Client: An aspartate on a strand, close in sequence to an exposed tyrosine, marks the site I am interested in on a bacterial copper chaperone. My binder is an antibody Fv.

The target sequence is: MTITLTVNGMNCGHCTQTITKAIMAIDAKATVETDIPSKTVKVSTEVDREKISAAVVDAGYDVLSIV

The starting design is: VH: QVQLVQSGAEVKKPGASVKVSCKGSGYTFTDYVMHWVRQAPGQRLEWIGEIIPADGETKYNQKFKGRVTLTVDISASTAYMELSSLRSEDTAVYYCARGRPVGSTSGMFRIWGQGTLVTVSS VL: DVVMTQSPLSLPVTPGEPASISCRSSQSLVDSEGYNRLNWYLQKPGQSPQLLIYGAAYRLSGVPDRFSGSGSGTDFTLKISRVEAEDVGVYYCMQTLQLPPTFGQGTKVEIK

A model of the two together, with the target as the first chain:
């Protein structure tokens, strides 16, 4: 299933790598697509969306919404 | 487990200096900005400054500029805060806090050290 | 420096009753993206501060839903819908729009 996060503070390639690494640490099978201009992170995963959001926040990024 | 562990309590006389350490574990030390915050007894939290471990770049609260020096030892994953010319009003608990990832604009202090009591008395 | 003003400074509450804490800033905390640069922390007795809410209204994962944040610009509120014994401590708002980041005076919530 696909989860879309809106994330504040994701401004550069280092940010997208850090977010991707944080998500893949809780689901190694996840696919992660980031888009800096739209502030979105799209995740294909079997892991609960609350855990995905928590991983991104714990990595230091403000999650504004989950859909 | 992401963790910040600080050095133990210090008792100092006015005019002395103190250096507090903060060891990070469970994360890549150079990926995050490190902050220092203090809290005098019964008072609000007060930001001291920040350091970017990867290049040593610092920003200080102007209130402390000239008396505070922030440094890191990357190989030890340890940040240091040194405060000189101590006064009795510097008596406080000093915290390190992991801030934003480098390149981010987040203002969260998500992870905090346990605090280090520094007592300045004559 | 941006001045942060909390009220009340002391808040004794009967368990199960609501609590409301006000935080006002000396200038708007809305950044260029429209995001409120205001966070809430709880410092339980003898502990380090812990983050509860970021961006005025976004609750950190693991924080009970009885905590809610609201407000924008210069006026912000933290509400606890039913206070529990574990909620005792000092609550701080913090602005992160400008350096230095600054904290409110704290609101001590205690059980009476």
């Amino acid at each position: 299933m696909t989860i879309t996060l809106t994330v504040n503070g994701m401004n550069c390639g280092h940010c997208t790598q850090t977010i991707t690494k944080a998500i893949m640490a809780i689901d190694a099978k996840a696919t992660v697509e980031t888009d800096i201009p739209s502030k979105t992170v799209k995740v294909s995963t079997e892991v609960d969306r609350e855990k995905i959001s928590a991983a991104v926040v714990d990595a230091g990024y403000d999650v504004l919404s989950i859909v | 487990q992401v963790q910040l562990v600080q050095s133990g309590a210090e008792v100092k006389k006015p005019g002395a200096s103190v250096k507090v350490s903060c060891k990070g574990s469970g994360y890549t030390f150079t990926d995050y900005v490190m902050h220092w915050v203090r809290q005098a007894p019964g008072q609000r939290l007060e930001w001291i400054g920040e350091i970017i471990p990867a290049d040593g770049e610092t920003k200080y609260n102007q209130k402390f500029k000239g008396r505070v020096t922030l440094t890191v030892d990357i190989s030890a994953s340890t940040a240091y805060m040194e405060l000189s010319s101590l006064r009795s009003e510097d008596t406080a608990v000093y915290y390190c806090a992991r801030g934003r990832p480098v390149g981010s604009t987040s203002g969260m202090f998500r992870i905090w050290g346990q605090g280090t009591l520094v007592t300045v008395s004559s | 420096d941006v001045v942060m003003t909390q009220s009340p400074l002391s808040l004794p509450v009967t368990p199960g009753e609501p609590a409301s804490i006000s935080c006002r800033s000396s200038q708007s905390l809305v950044d260029s993206e429209g995001y409120n640069r205001l966070n809430w922390y709880l410092q339980k007795p003898g502990q380090s501060p812990q983050l509860l809410i970021y961006g005025a209204a976004y609750r950190l994962s693991g924080v009970p839903d009885r905590f809610s944040g609201s407000g924008s610009g210069t006026d912000f509120t933290l509400k606890i819908s039913r206070v529990e014994a574990e909620d005792v401590g000092v609550y701080y708002c913090m602005q992160t729009l400008q350096l230095p980041p600054t904290f409110g005076q704290g609101t001590k919530v205690e059980i009476k």

Consultant: All structures here are computer models, and every effect on binding is a prediction drawn from them, with nothing measured. Numbering runs sequentially along each chain.

Your aspartate is target D62, which accepts hydrogen bonds from heavy-chain S106 and light-chain Y35. CDR-H3 lies over target G60 and Y61, while light-chain tyrosines cover the strand from D62 to L64.

Client: What happens with heavy-chain Y32F in CDR-H1 and G103M in CDR-H3?

Consultant: The pair is predicted to diminish binding, so the start remains the working design. Phenylalanine still rests on target A59 but lacks the hydroxyl that bonds to its backbone. Methionine reaches target C12 and H14, while heavy-chain M108 loses its packing against G60 and Y61. The losses may outweigh the gain, though this candidate cannot separate the replacements.

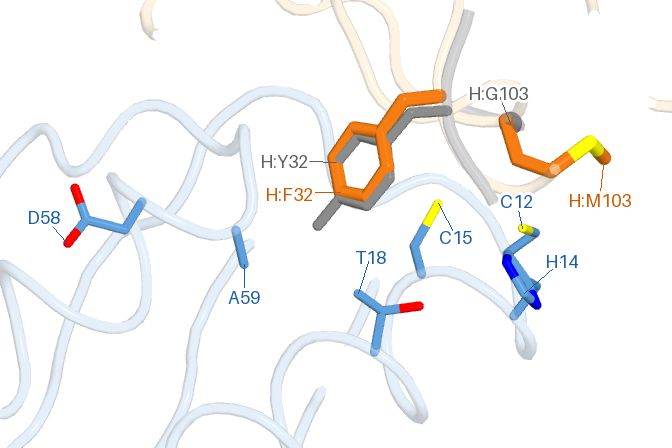
Heavy-chain G103M and Y32F are shown near target C12, H14 and A59, with old side chains gray, new ones orange and target residues blue. These views use one predicted model apiece and draw its polar contacts as dashes; the description keeps to bonds found in a majority of the models.

Client: And light-chain Y54V, in the framework?

Consultant: That is predicted to be damaging and is dropped. The tyrosine lies against target V57, D62 and V63 and hydrogen-bonds to the V63 backbone. Valine keeps no lasting contact, probably because it is too short to reach the strand.

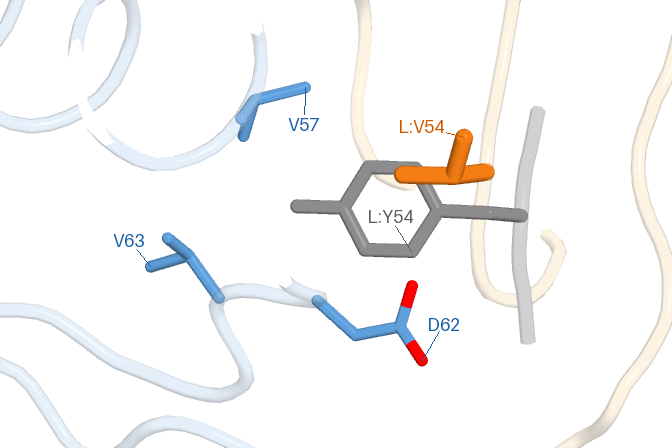
Light-chain Y54V is shown beside target V57, D62 and V63.

Client: What about light-chain L29V in CDR-L1 with A56G in CDR-L2?

Consultant: Together they are predicted to boost binding, and both enter the working design. Neither position holds a steady contact with the target before or after, so the contacts do not explain the gain.

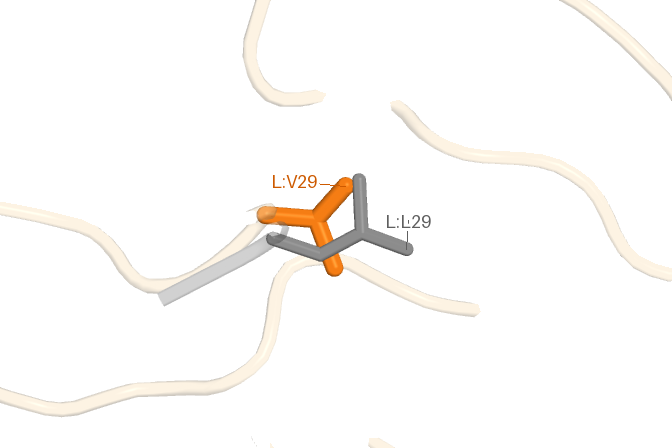
Light-chain L29V is shown with no target residue near enough to draw.

Client: How do light-chain Y35I, in CDR-L1, and Y54L fare?

Consultant: They are predicted to diminish binding sharply, and both tyrosines stay. Y35 touches target N8, D62 and L64 and hydrogen-bonds to D62, whereas isoleucine touches only N8. Leucine at 54 keeps contact with target D62 but loses V57 and V63, including the backbone bond. Hydrophobic bulk alone seems a poor substitute for rings tipped with hydroxyls.

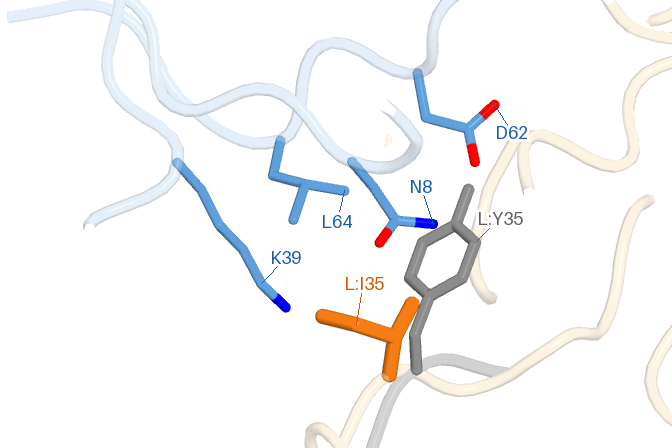
Light-chain Y35I is shown with target N8, K39, D62 and L64.

Client: What about heavy-chain R110A in CDR-H3 with light-chain V30L in CDR-L1?

Consultant: This candidate is predicted to be advantageous and becomes the working design. Alanine gives up a salt bridge to target D58, and position 30 has no stable target contact either way. Elsewhere, the backbones of heavy-chain T105 and G107 gain hydrogen bonds to target N11 and D62 respectively, while heavy-chain S104 and M108 lose their packing against target Y61. CDR-H3 may settle into a better fit, but neither replacement can take the credit alone.

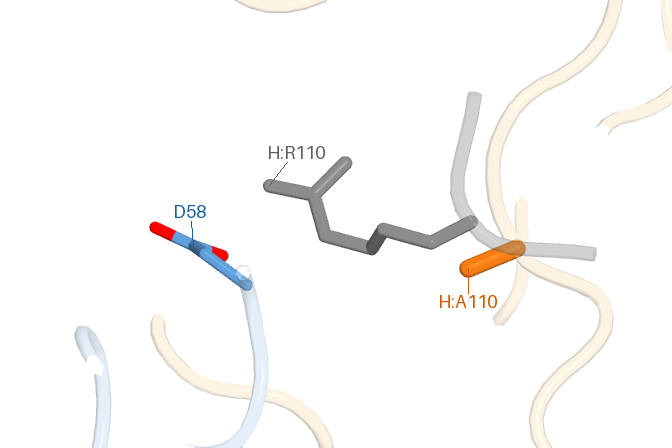
Heavy-chain R110A is shown next to target D58.

Client: And heavy-chain G103I with light-chain Y54D?

Consultant: The combination is predicted to be severely damaging and is set aside. In the working design, G103 grazes target N11, C12 and C15, and Y54 lies along D62 and V63. The candidate cannot be placed reliably on the target, so its contacts are unknown. Losing the ring and bringing a negative charge near target D62 are plausible causes.

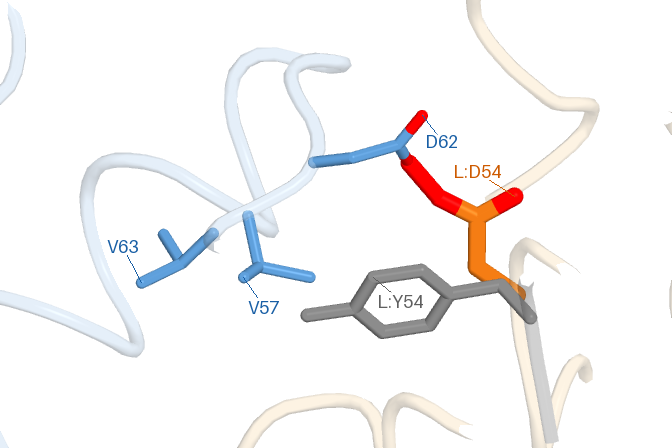
Light-chain Y54D is shown with target V57, D62 and V63.

Client: What do heavy-chain G103A and T105M do in CDR-H3?

Consultant: They are predicted to diminish binding greatly, so neither is kept. T105 sits against target N11 and hydrogen-bonds to it through both backbone and side chain. Methionine has no hydroxyl for that job. With no dependable model of this complex, that explanation is an inference, and the alanine may contribute.

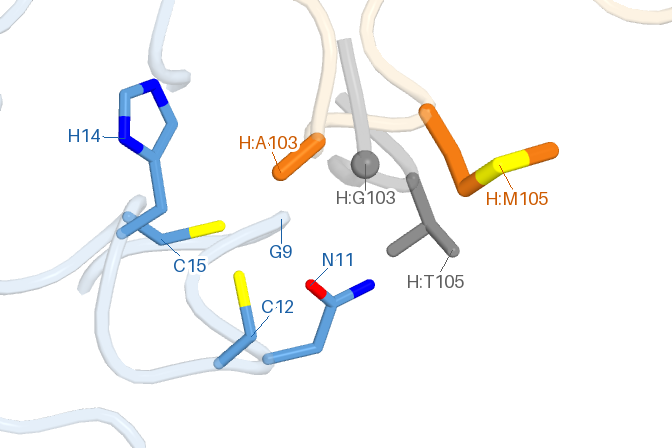
Heavy-chain G103A and T105M are shown near target G9, N11, C12 and C15.

Client: How about light-chain R37Y in CDR-L1?

Consultant: A boost in binding is predicted, and Y37 joins the working design. Arginine only brushes target N8, whereas tyrosine hydrogen-bonds to it. Light-chain E33 also gains packing against its salt-bridge partner, target K39. The rigid ring probably presents a polar group to the asparagine more steadily than flexible arginine does.

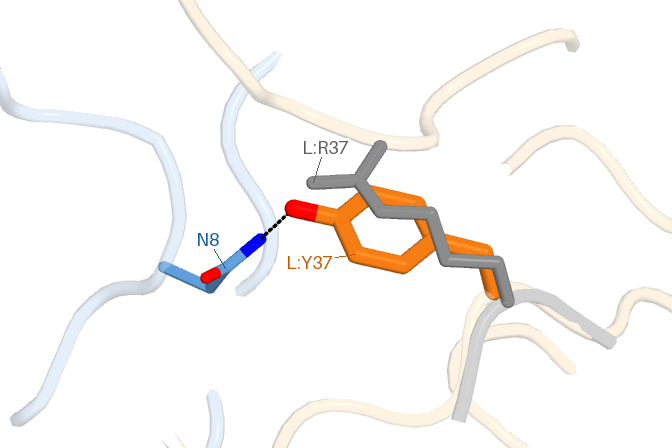
Light-chain R37Y is shown beside target N8.

Client: What comes of heavy-chain P101L in CDR-H3?

Consultant: It is predicted to be highly damaging, and proline stays. P101 nestles against target G60 and Y61, while the leucine candidate yields no trustworthy arrangement. Proline is compact and restricts the backbone, so it may both fit that surface and shape the loop.

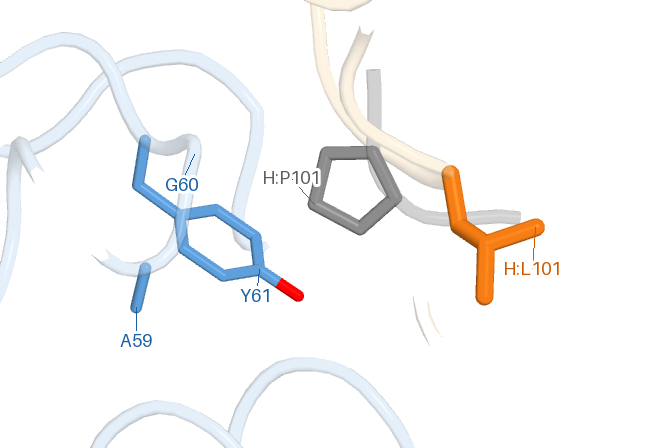
Heavy-chain P101L is overlaid on the earlier design's pose, with target A59, G60 and Y61.

Client: And heavy-chain S104Y, in the same loop?

Consultant: Predicted binding diminishes steeply, so the working design is unchanged. Serine hydrogen-bonds to the backbone of target G9. Where the tyrosine candidate would sit is uncertain, but its hydroxyl lies much farther from the main chain and probably cannot make the same close bond.

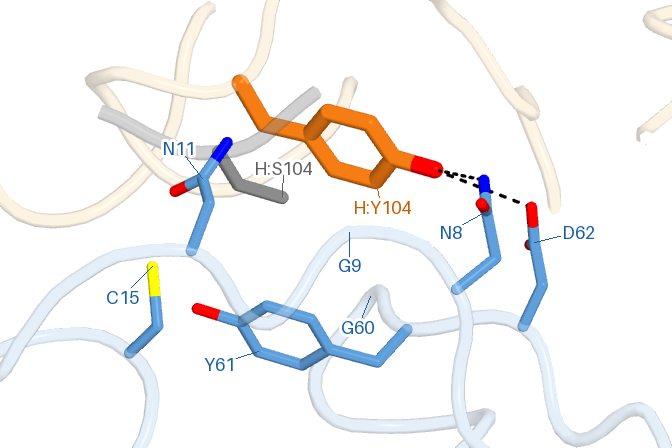
Heavy-chain S104Y is shown near target G9, N11 and Y61.

Client: What about heavy-chain M108K in CDR-H3 with light-chain E33D in CDR-L1?

Consultant: That pair is predicted to be damaging and is not carried forward. Methionine packs against target V57, G60 and D62. Lysine trades this for a salt bridge to D62 and hydrogen bonds to the G60 and Y61 backbones. Light-chain D33 keeps the contacts with target K39.

Heavy-chain S104 regains target Y61, but backbone bonds disappear from heavy-chain G103 to target N11, and from heavy-chain G107 and position 108 to target D62. A new charge pair may not repay the lost packing and backbone bonds, although the lysine's effect is not isolated.

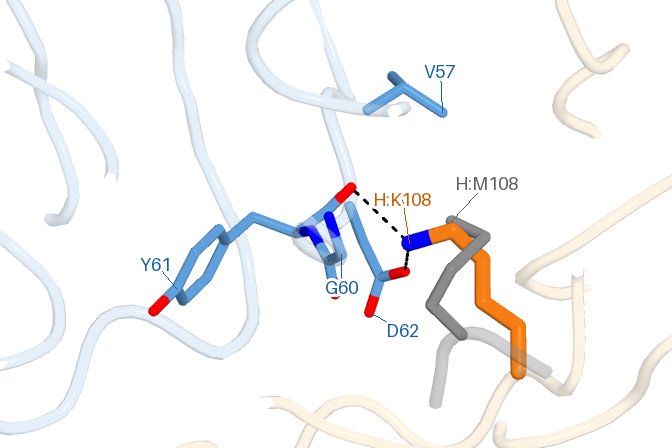
Heavy-chain M108K is shown with target V57, G60, Y61 and D62.

Client: How does heavy-chain T105S with light-chain Y35S do?

Consultant: It is predicted to diminish binding substantially and is discarded. No reliable complex emerges. Serine at 105 keeps a hydroxyl but loses the methyl that may help threonine fit target N11. At 35, it is probably too short to span target N8, D62 and L64. Either loss could matter.

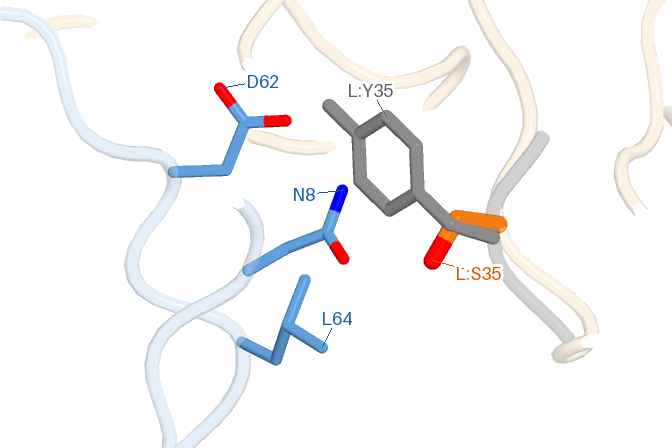
Light-chain Y35S is shown with target N8, D62 and L64.

Client: And heavy-chain G103L alone?

Consultant: This is predicted to be tolerated, with binding essentially unchanged, so the working design keeps glycine. The glycine's backbone bond to target N11 gives way to leucine packing against C12 and H14, apparently an even trade. Position 103 can therefore take a larger side chain. That casts suspicion on the partner replacements in the earlier pairs, without showing that methionine, isoleucine or alanine is harmless here.

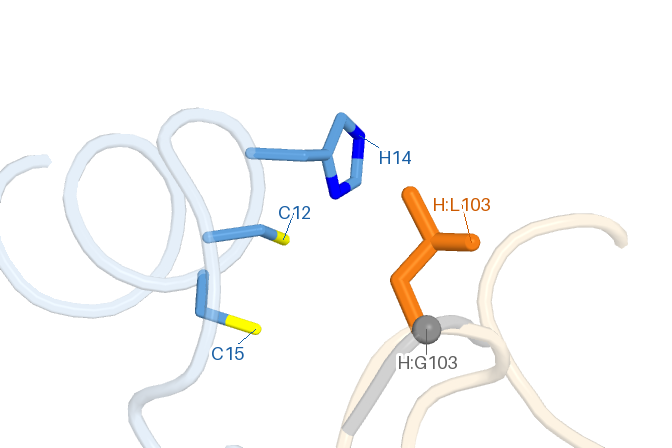
Heavy-chain G103L is shown beside target C12, H14 and C15.

Client: What about heavy-chain T105Y?

Consultant: The replacement is predicted to be very damaging, and threonine remains. The candidate has no dependable placement, but a large ring seems unlikely to reproduce threonine's close fit with target N11. Here position 105 changes alone, which suggests it also contributes to the losses in the methionine and serine pairs.

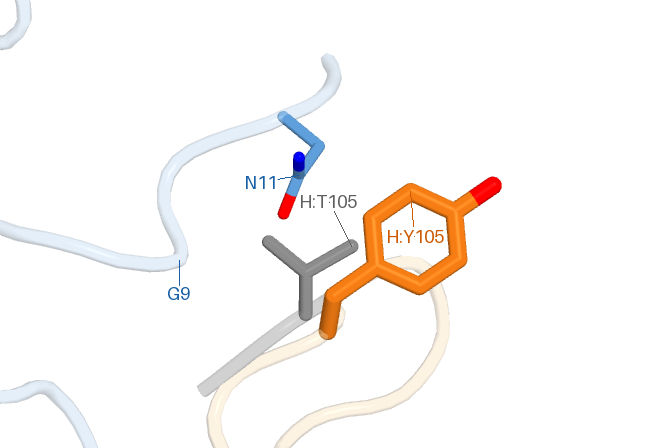
Heavy-chain T105Y is shown with target G9 and N11.

Client: And heavy-chain S104D with light-chain Y58L in CDR-L2?

Consultant: These are predicted to diminish binding markedly, and neither is adopted. Their contacts cannot be modelled with confidence. Aspartate normally cannot donate the hydrogen bond that serine offers the target G9 backbone, and leucine may cover target L64 less well than tyrosine does. Their shares of the loss are unknown.

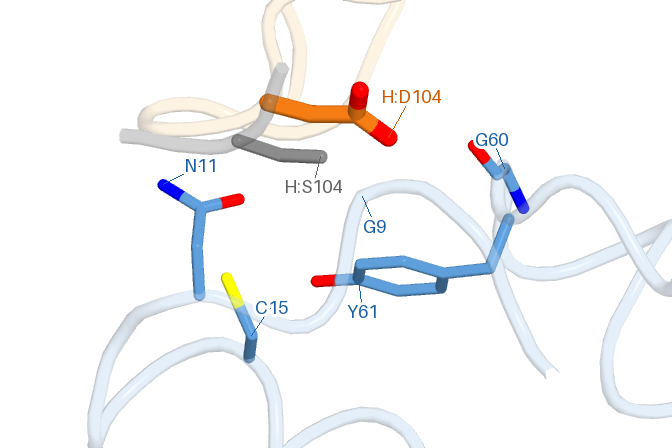
Heavy-chain S104D is overlaid on the earlier design's pose, near target G9, N11 and Y61.

Client: Which design comes out best overall?

Consultant: The one carrying heavy-chain R110A and light-chain L29V, V30L, R37Y and A56G. It is predicted to bind far better than the start, and its interface is modelled with confidence.

Its sequence is: VH: QVQLVQSGAEVKKPGASVKVSCKGSGYTFTDYVMHWVRQAPGQRLEWIGEIIPADGETKYNQKFKGRVTLTVDISASTAYMELSSLRSEDTAVYYCARGRPVGSTSGMFAIWGQGTLVTVSS VL: DVVMTQSPLSLPVTPGEPASISCRSSQSVLDSEGYNYLNWYLQKPGQSPQLLIYGGAYRLSGVPDRFSGSGSGTDFTLKISRVEAEDVGVYYCMQTLQLPPTFGQGTKVEIK

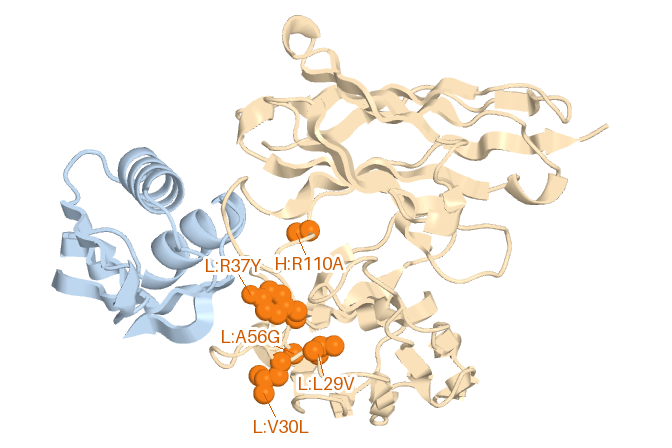
The whole final complex is shown with the target pale blue, the binder pale orange and side chains that differ from the start as orange spheres.

Client: So what does this target want from a binder?

Consultant: The predictions favor a close-fitting CDR-H3 rich in hydrogen bonds. On the heavy chain, that means compact P101 against target G60 and Y61, small hydroxyl-bearing S104 and T105 at target G9 and N11, and uncharged M108 across target V57, G60 and D62. Heavy-chain S106 and G107 bond to target D62, and heavy-chain R98 to the target D58 backbone, though none of these is varied. Heavy-chain Y32 supplies a hydroxyl to target A59. Heavy-chain position 103 accepts glycine or leucine, and the salt bridge from position 110 appears dispensable.

On the light chain, they favor tyrosines along the target's strands: Y35 at D62, Y37 at N8, Y54 at V63 and Y58 at L64, with the clearest evidence for Y37 and Y54. An acidic side chain at light-chain 33 pairs with target K39. The predictions argue against shortening the tyrosines, enlarging heavy-chain 101, 104 or 105, and, more tentatively, giving up packing and backbone bonds for a new charge beside target D62.